Tuning a minibinder against a Methanoregulaceae NTPase

The starting design is a helical, 68-residue minibinder aimed at an NTPase from Methanoregulaceae. All structures and outcomes here come from computation rather than experiment.

Target sequence: MDPAESGMNILITGAPGCGKTTLIENVARELAGVPLAGFVTREIRDAGERSGFALVSFCGRKGILAHVSMKSHWRVGKFGVDVPGFEAFLQELRLADARLVIIDEIGKMECLSPLFRMRVTEVLDGPWVLLATIALRGTPFIEVVKARRDVEVFLLDRRNQEKVAGDVTLKVRGALGITGRGS

Starting binder: DRYERFVDVFDDFIMEYDLEIEEDEQKKIVAEAAEKYPDVDDDEEIYEGLLEFLKDNGLEELIKKLEQ

Computed backbone of the complex, before any changes:
């Protein structure tokens, strides 16, 4: 491995409801064709009410992160968190062939997993380009990640979404050696 | 459903800021906020309405966490 090669770490943070997941999914769509690894979260709804959060990896694996009916020692708000199931999901991510790693989210639920904290650190220190959402407020681990000198943190709100998306897309494309947009 | 969006945004608010609020009190806050801001139906406006509601009802300790 060339010692001069390094990854790039881009973190998107902001208050609840500011559109972090939408932004990260839009950027991922603009980078179609890049070898991707990682995951996003999606809501689970029962009769219109949000009852949990699902995991979807970029290789097509699905899992459950949290649910109101989950019997677990780990809880965040009204949701029980399936830490063992999340860790099994994480072991199926395929980082070796990826150039870009997308994580939505480095948040309170996910950080209950020691394996997840280890994998985030591995990606931050590794050769990948990381694009992740991260909780605005969080655990000591979340604050340590945001304080790293090798990360760039974007604070998202409704007024700057288009600018942040553009800036982030340009930075990711630059780090991957991709010139211009497709089409 | 506008009311369910208030519920979700407040749940996100509780989780993000690690708030300790009893379930009955939580329901009361959401219902009162949704009633006070009847024209609000998108997530950003709901979040802003909840912040304003908390300030107006003397919950400024929670607001300090939001200012970082």

The binder's first helix makes most of the contacts. Its D8, D11 and D12, with D18 in the following loop, form salt bridges to the target's R45, R50, K78 and K108. Binder M15 rests on the target's V76 and F79, while E16 and Y17 meet the target loop holding L136 and R137. From the third helix, Y47 lies against the target's A15 and P16, and E44 against its R158.

The first design mutates the binder from E to D at position 16 and E to M at 48, and is predicted to perform like the start. The shorter D16 lets go of the target's P16, L136 and R137, but its backbone hydrogen bonds to target K108, which may compensate. Position 48 has no lasting contact either way. The start remains the current lead.

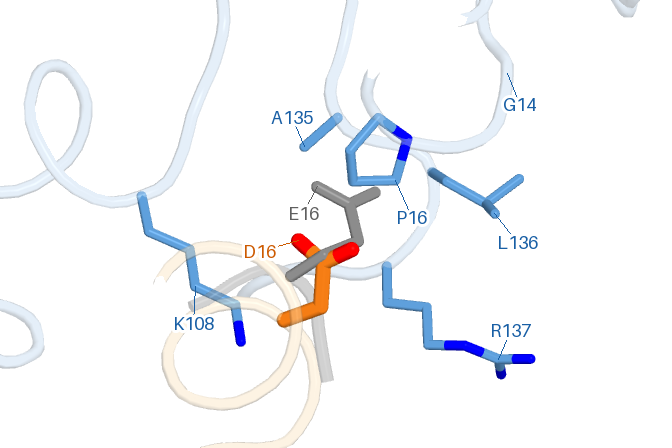
E16D near target P16, K108, L136 and R137, with the old side chain gray, the new one orange and target residues blue. The close-ups each come from a single predicted structure, whose polar contacts are dashed; the text follows the consensus of the predictions, so the two can differ.

Looking at D to Q at position 8 with E to Q at 44, the predicted verdict is unfavorable. Q8 escapes the like charge of the target's E43, but salt bridges to target R45 and R50 give way to neutral contacts. Q44 only grazes the target. Removing acids from such an arginine-rich surface is a plausible cost.

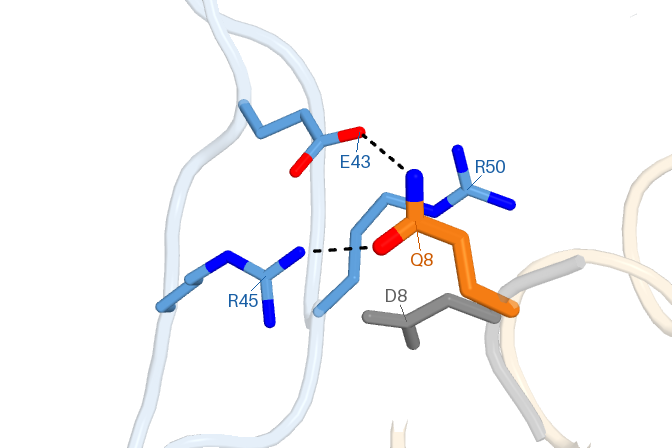
D8Q with target E43, R45 and R50.

With M to Q at position 15 and Y to F at 47, the modelled binder does worse than the current lead. F47 still covers the target's A15 and P16, whereas Q15 keeps target V76 but loses F79 and the backbone hydrogen bond to K108. A polar amide probably suits this greasy patch poorly.

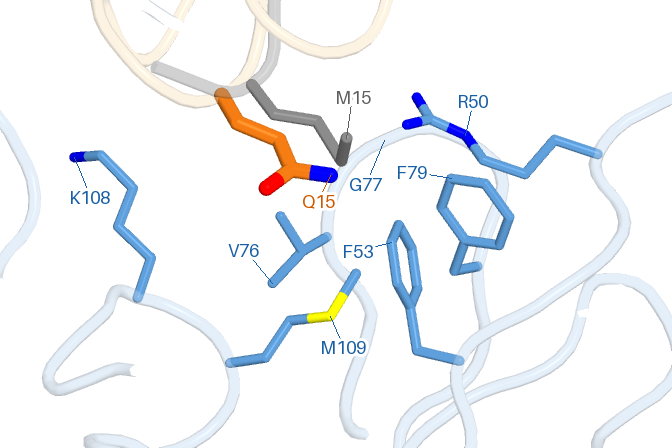
M15Q with target V76, F79 and K108.

By the model's reckoning, V to E at position 7 plus M to I at 15 makes a weaker binder. I15 reaches further hydrophobic residues, the target's F53 and M109, yet drops the backbone bond to K108. On the first helix, E7 also brings a negative charge near target E49. Either could be responsible.

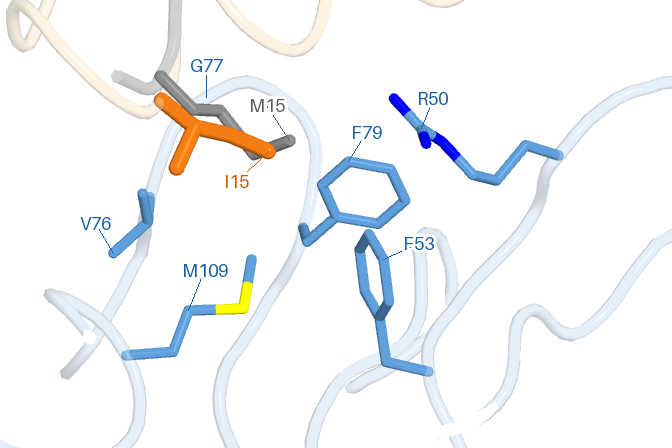
M15I with target F53, V76, F79 and M109.

Once M to L at position 15 and K to Y at 65 are introduced, the predicted interaction weakens. L15 preserves methionine's contacts and adds target M109, while position 65, on the fourth helix, loses only a glancing touch on target R137. These contacts do not explain the decline.

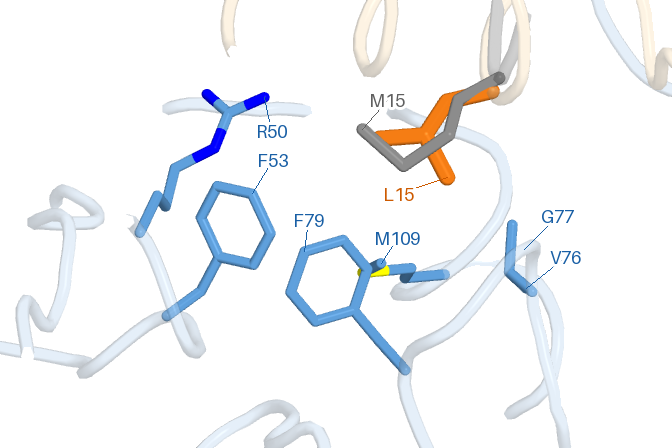
M15L with target V76, F79 and M109.

The next design, F to I at position 13 and E to I at 44, is predicted to outperform the current lead. Position 13 gives up a faint contact with target P16. I44 stays against target R158 and adds C18, so nonpolar packing may help, though the mutations are not tested separately. Both are carried forward.

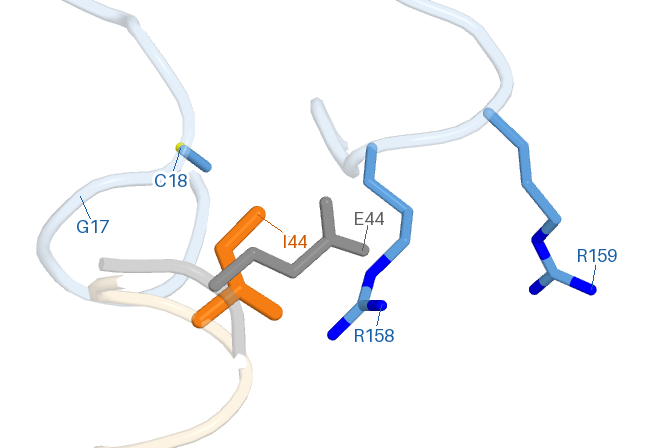
E44I with target C18 and R158.

For E to Q at position 4 and D to K at 43, the computed verdict is favorable. Q4 still leans on the target's E49, now without pitting acid against acid. K43, on the third helix, settles onto target G17, despite the positive R45 nearby. Less repulsion and closer packing could both contribute, and this design becomes the current lead.

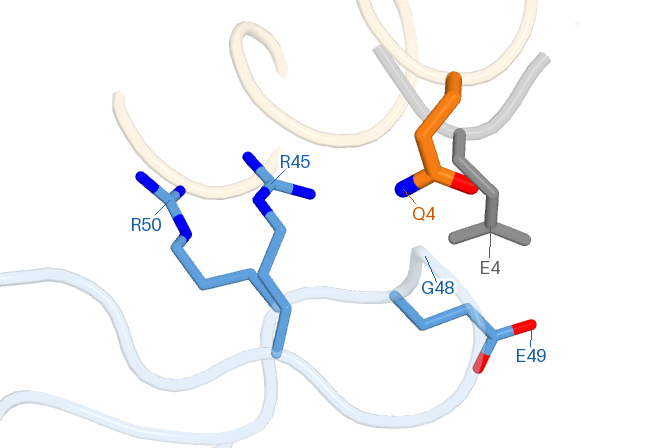
E4Q with target R45, E49 and R50.

The variant with E to Q at position 16 and K to Y at 43 fares worse in the model. In the current lead, binder E16 forms a salt bridge with target R137, which neutral Q16 cannot. Y43 leaves target G17 for A15 and P16, and binder I44 comes away from target C18 and R158, suggesting that the ring disturbs its neighbor.

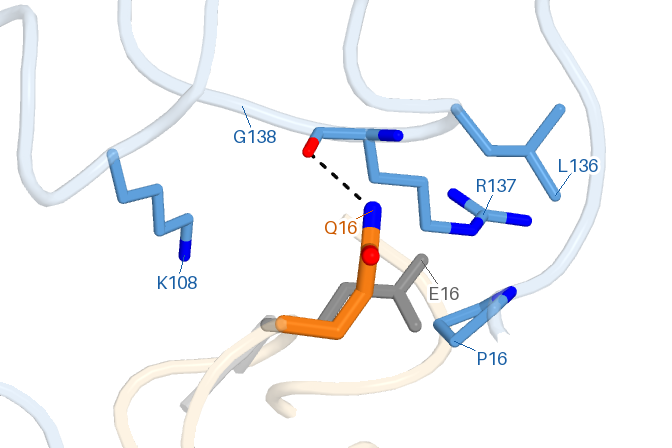
E16Q with target K108, L136 and R137.

D to E at position 18 and D to P at 42, both in loops, give what the model considers a weaker binder. E18 maintains the salt bridge to target K108. Proline, however, gives up D42's bridge to target R158 and restricts the backbone, and binder K43 slips off target G17. That makes P42 the likelier culprit.

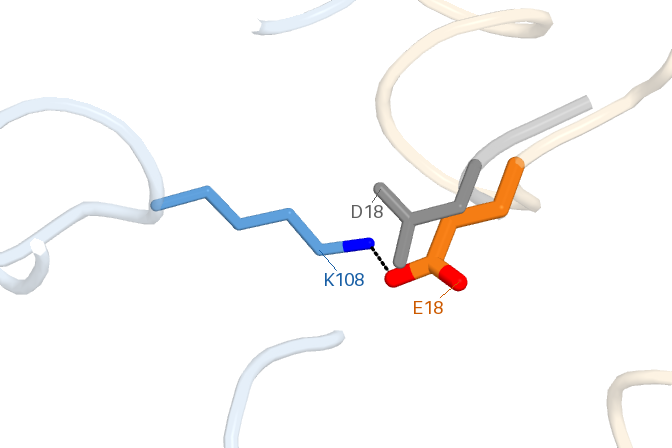
D18E with target K108.

With D to E at position 11 and I to E at 44, the modelled interaction strengthens. The longer E11 retains target K78 and also reaches R50, pairing one acid with two bases. The restored E44 trades target C18 for packing on D157, despite their like charges, and a hydrogen bond to the backbone of R158. Binder K65 also gains a backbone bond to target R137. Both mutations enter the current lead.

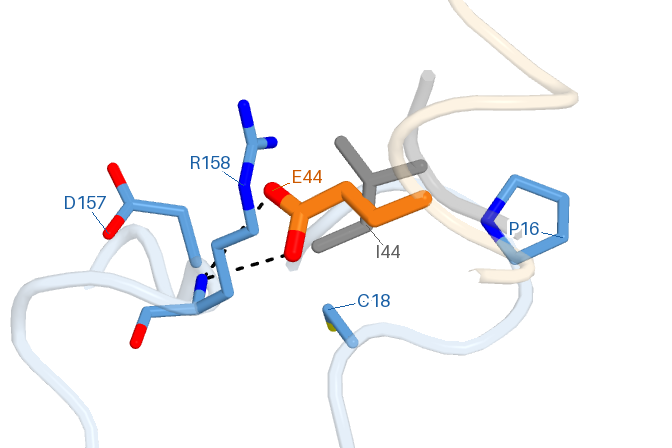
I44E with target C18, D157 and R158.

A design pairing K to Y at position 43 with E to D at 44 is predicted to underperform. Y43 again moves onto the target's A15 and P16, and binder Y47 loses its contact with A15, perhaps through crowding. D44 no longer reaches target D157 or R158, so the third helix appears less well seated.

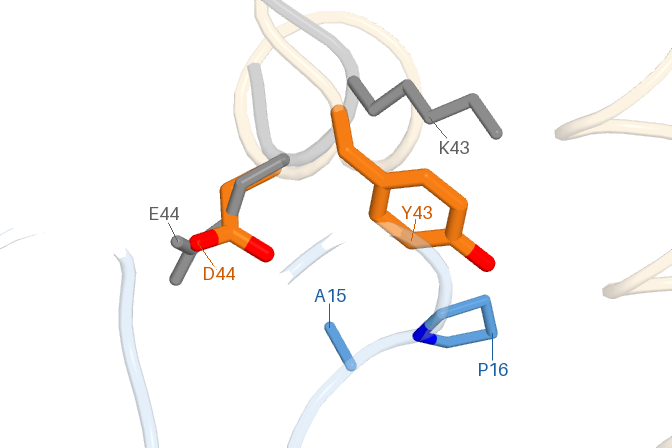
E44D and K43Y with target A15 and P16, the old binder laid onto the new pose.

For E to V at position 44 and E to A at 67, the predicted verdict is neutral. V44 loses the hydrogen bond but packs against target C18 and R158, apparently a fair exchange. Position 67 has no stable contact before or after. The current lead stays.

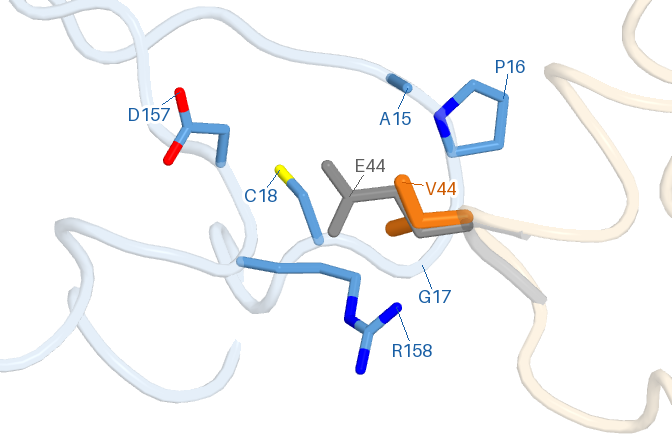
E44V with target C18, D157 and R158.

Against the target, K to H at position 43 with Y to I at 47 is computed to do far worse. H43 exchanges packing on target G17 for a hydrogen bond to the backbone of P16. I47 loses the target's A15 and P16 altogether, and binder E44 loses its bond to target R158. A flat ring probably covers this loop in a way that a short, branched side chain cannot.

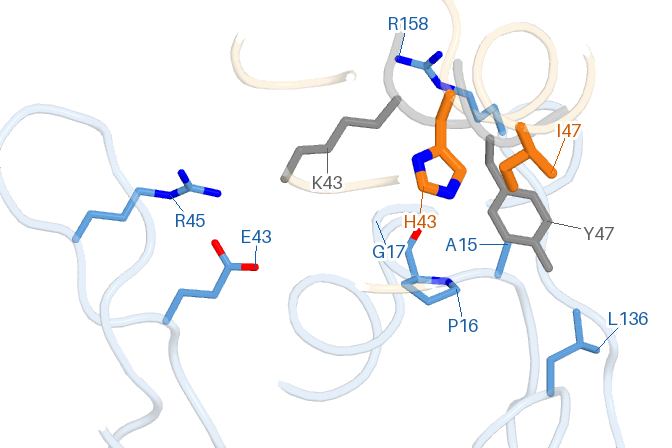
K43H and Y47I with target A15, P16 and G17.

By the model's reckoning, R to K at position 5 with E to V at 44 binds as well as the current lead, which is retained. Position 5 makes no lasting contact, V44 rests on target C18, and binder D42 regains its salt bridge to target R158. Valine again matches glutamate, hinting that E11 supplied much of the earlier gain.

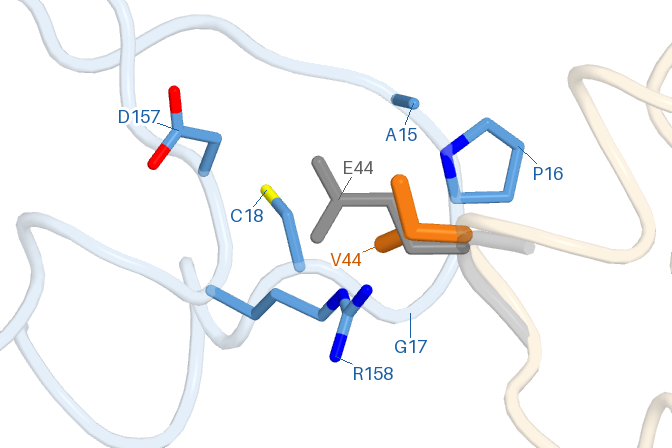
E44V with target C18, D157 and R158.

Once M to Q at position 15 and D to N at 18 are introduced, predicted binding weakens sharply. Q15 again loses target F79. N18 reduces the salt bridge with target K108 to a hydrogen bond, and binder E16 loses its backbone bond to that lysine. Weakening a hydrophobic contact and the adjoining charge pair together may explain the size of the drop.

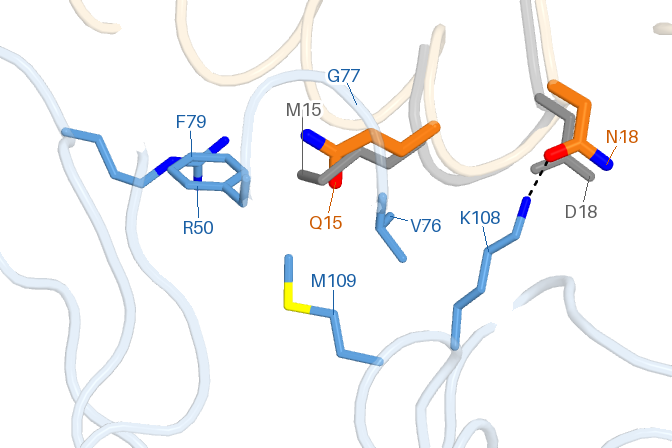
M15Q and D18N with target V76, F79 and K108.

With D to F at position 8 and E to H at 48, the binder is predicted to fall far short of the current lead. F8 packs against target R45, E49 and R50 but cannot keep the salt bridge to R45, and binder E11 loses its packing on target K78. H48 gives up only a light touch on target R158. Bulk seems a poor substitute for charge at position 8.

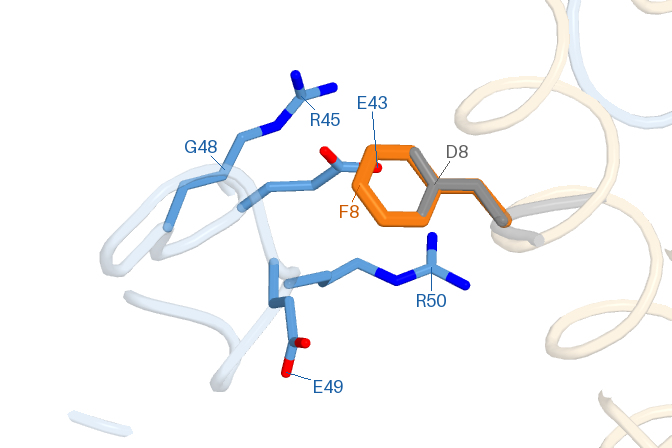
D8F with target R45, E49 and R50.

The best design overall carries E to Q at position 4, D to E at 11, F to I at 13 and D to K at 43, with position 44 back at its original glutamate. It is predicted to bind far better than the start, with a confidently modelled interface.

Final binder: DRYQRFVDVFEDIIMEYDLEIEEDEQKKIVAEAAEKYPDVDDKEEIYEGLLEFLKDNGLEELIKKLEQ

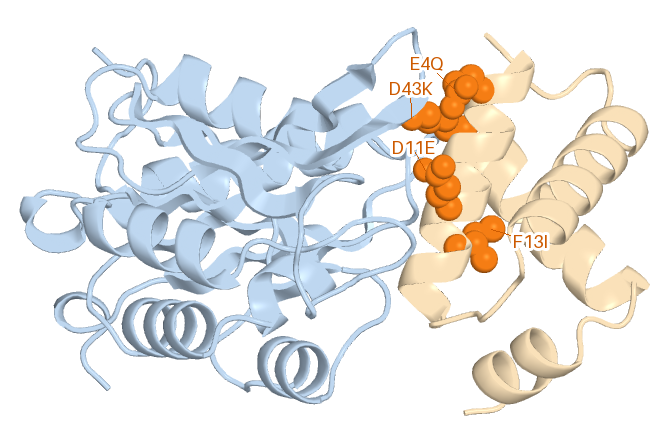
The final complex, with the target pale blue, the binder pale orange and side chains that differ from the start as orange spheres.

Since mutations came in pairs, single-position preferences are inferences. The predictions favor acids facing the target's basic residues: binder D8 toward R45, E11 toward R50 and K78, D12 toward R50, D18 toward K108 and E45 toward R158. They also favor methionine at binder position 15, over the target's V76 and F79, and tyrosine at 47, over its A15 and P16. Lysine appears to suit position 43, against target G17, while position 44 accepts glutamate or a branched hydrophobic side chain that reaches the target's C18 or R158.

The designs predicted to be weaker suggest what to avoid: neutralizing the acids at binder positions 8, 16 and 18, replacing M15, removing the ring at 47, or putting a ring at 43 or proline at 42. Negative charge still needs placing with care, as the predictions lean toward neutral residues at positions 4 and 7, beside the target's own acidic E49.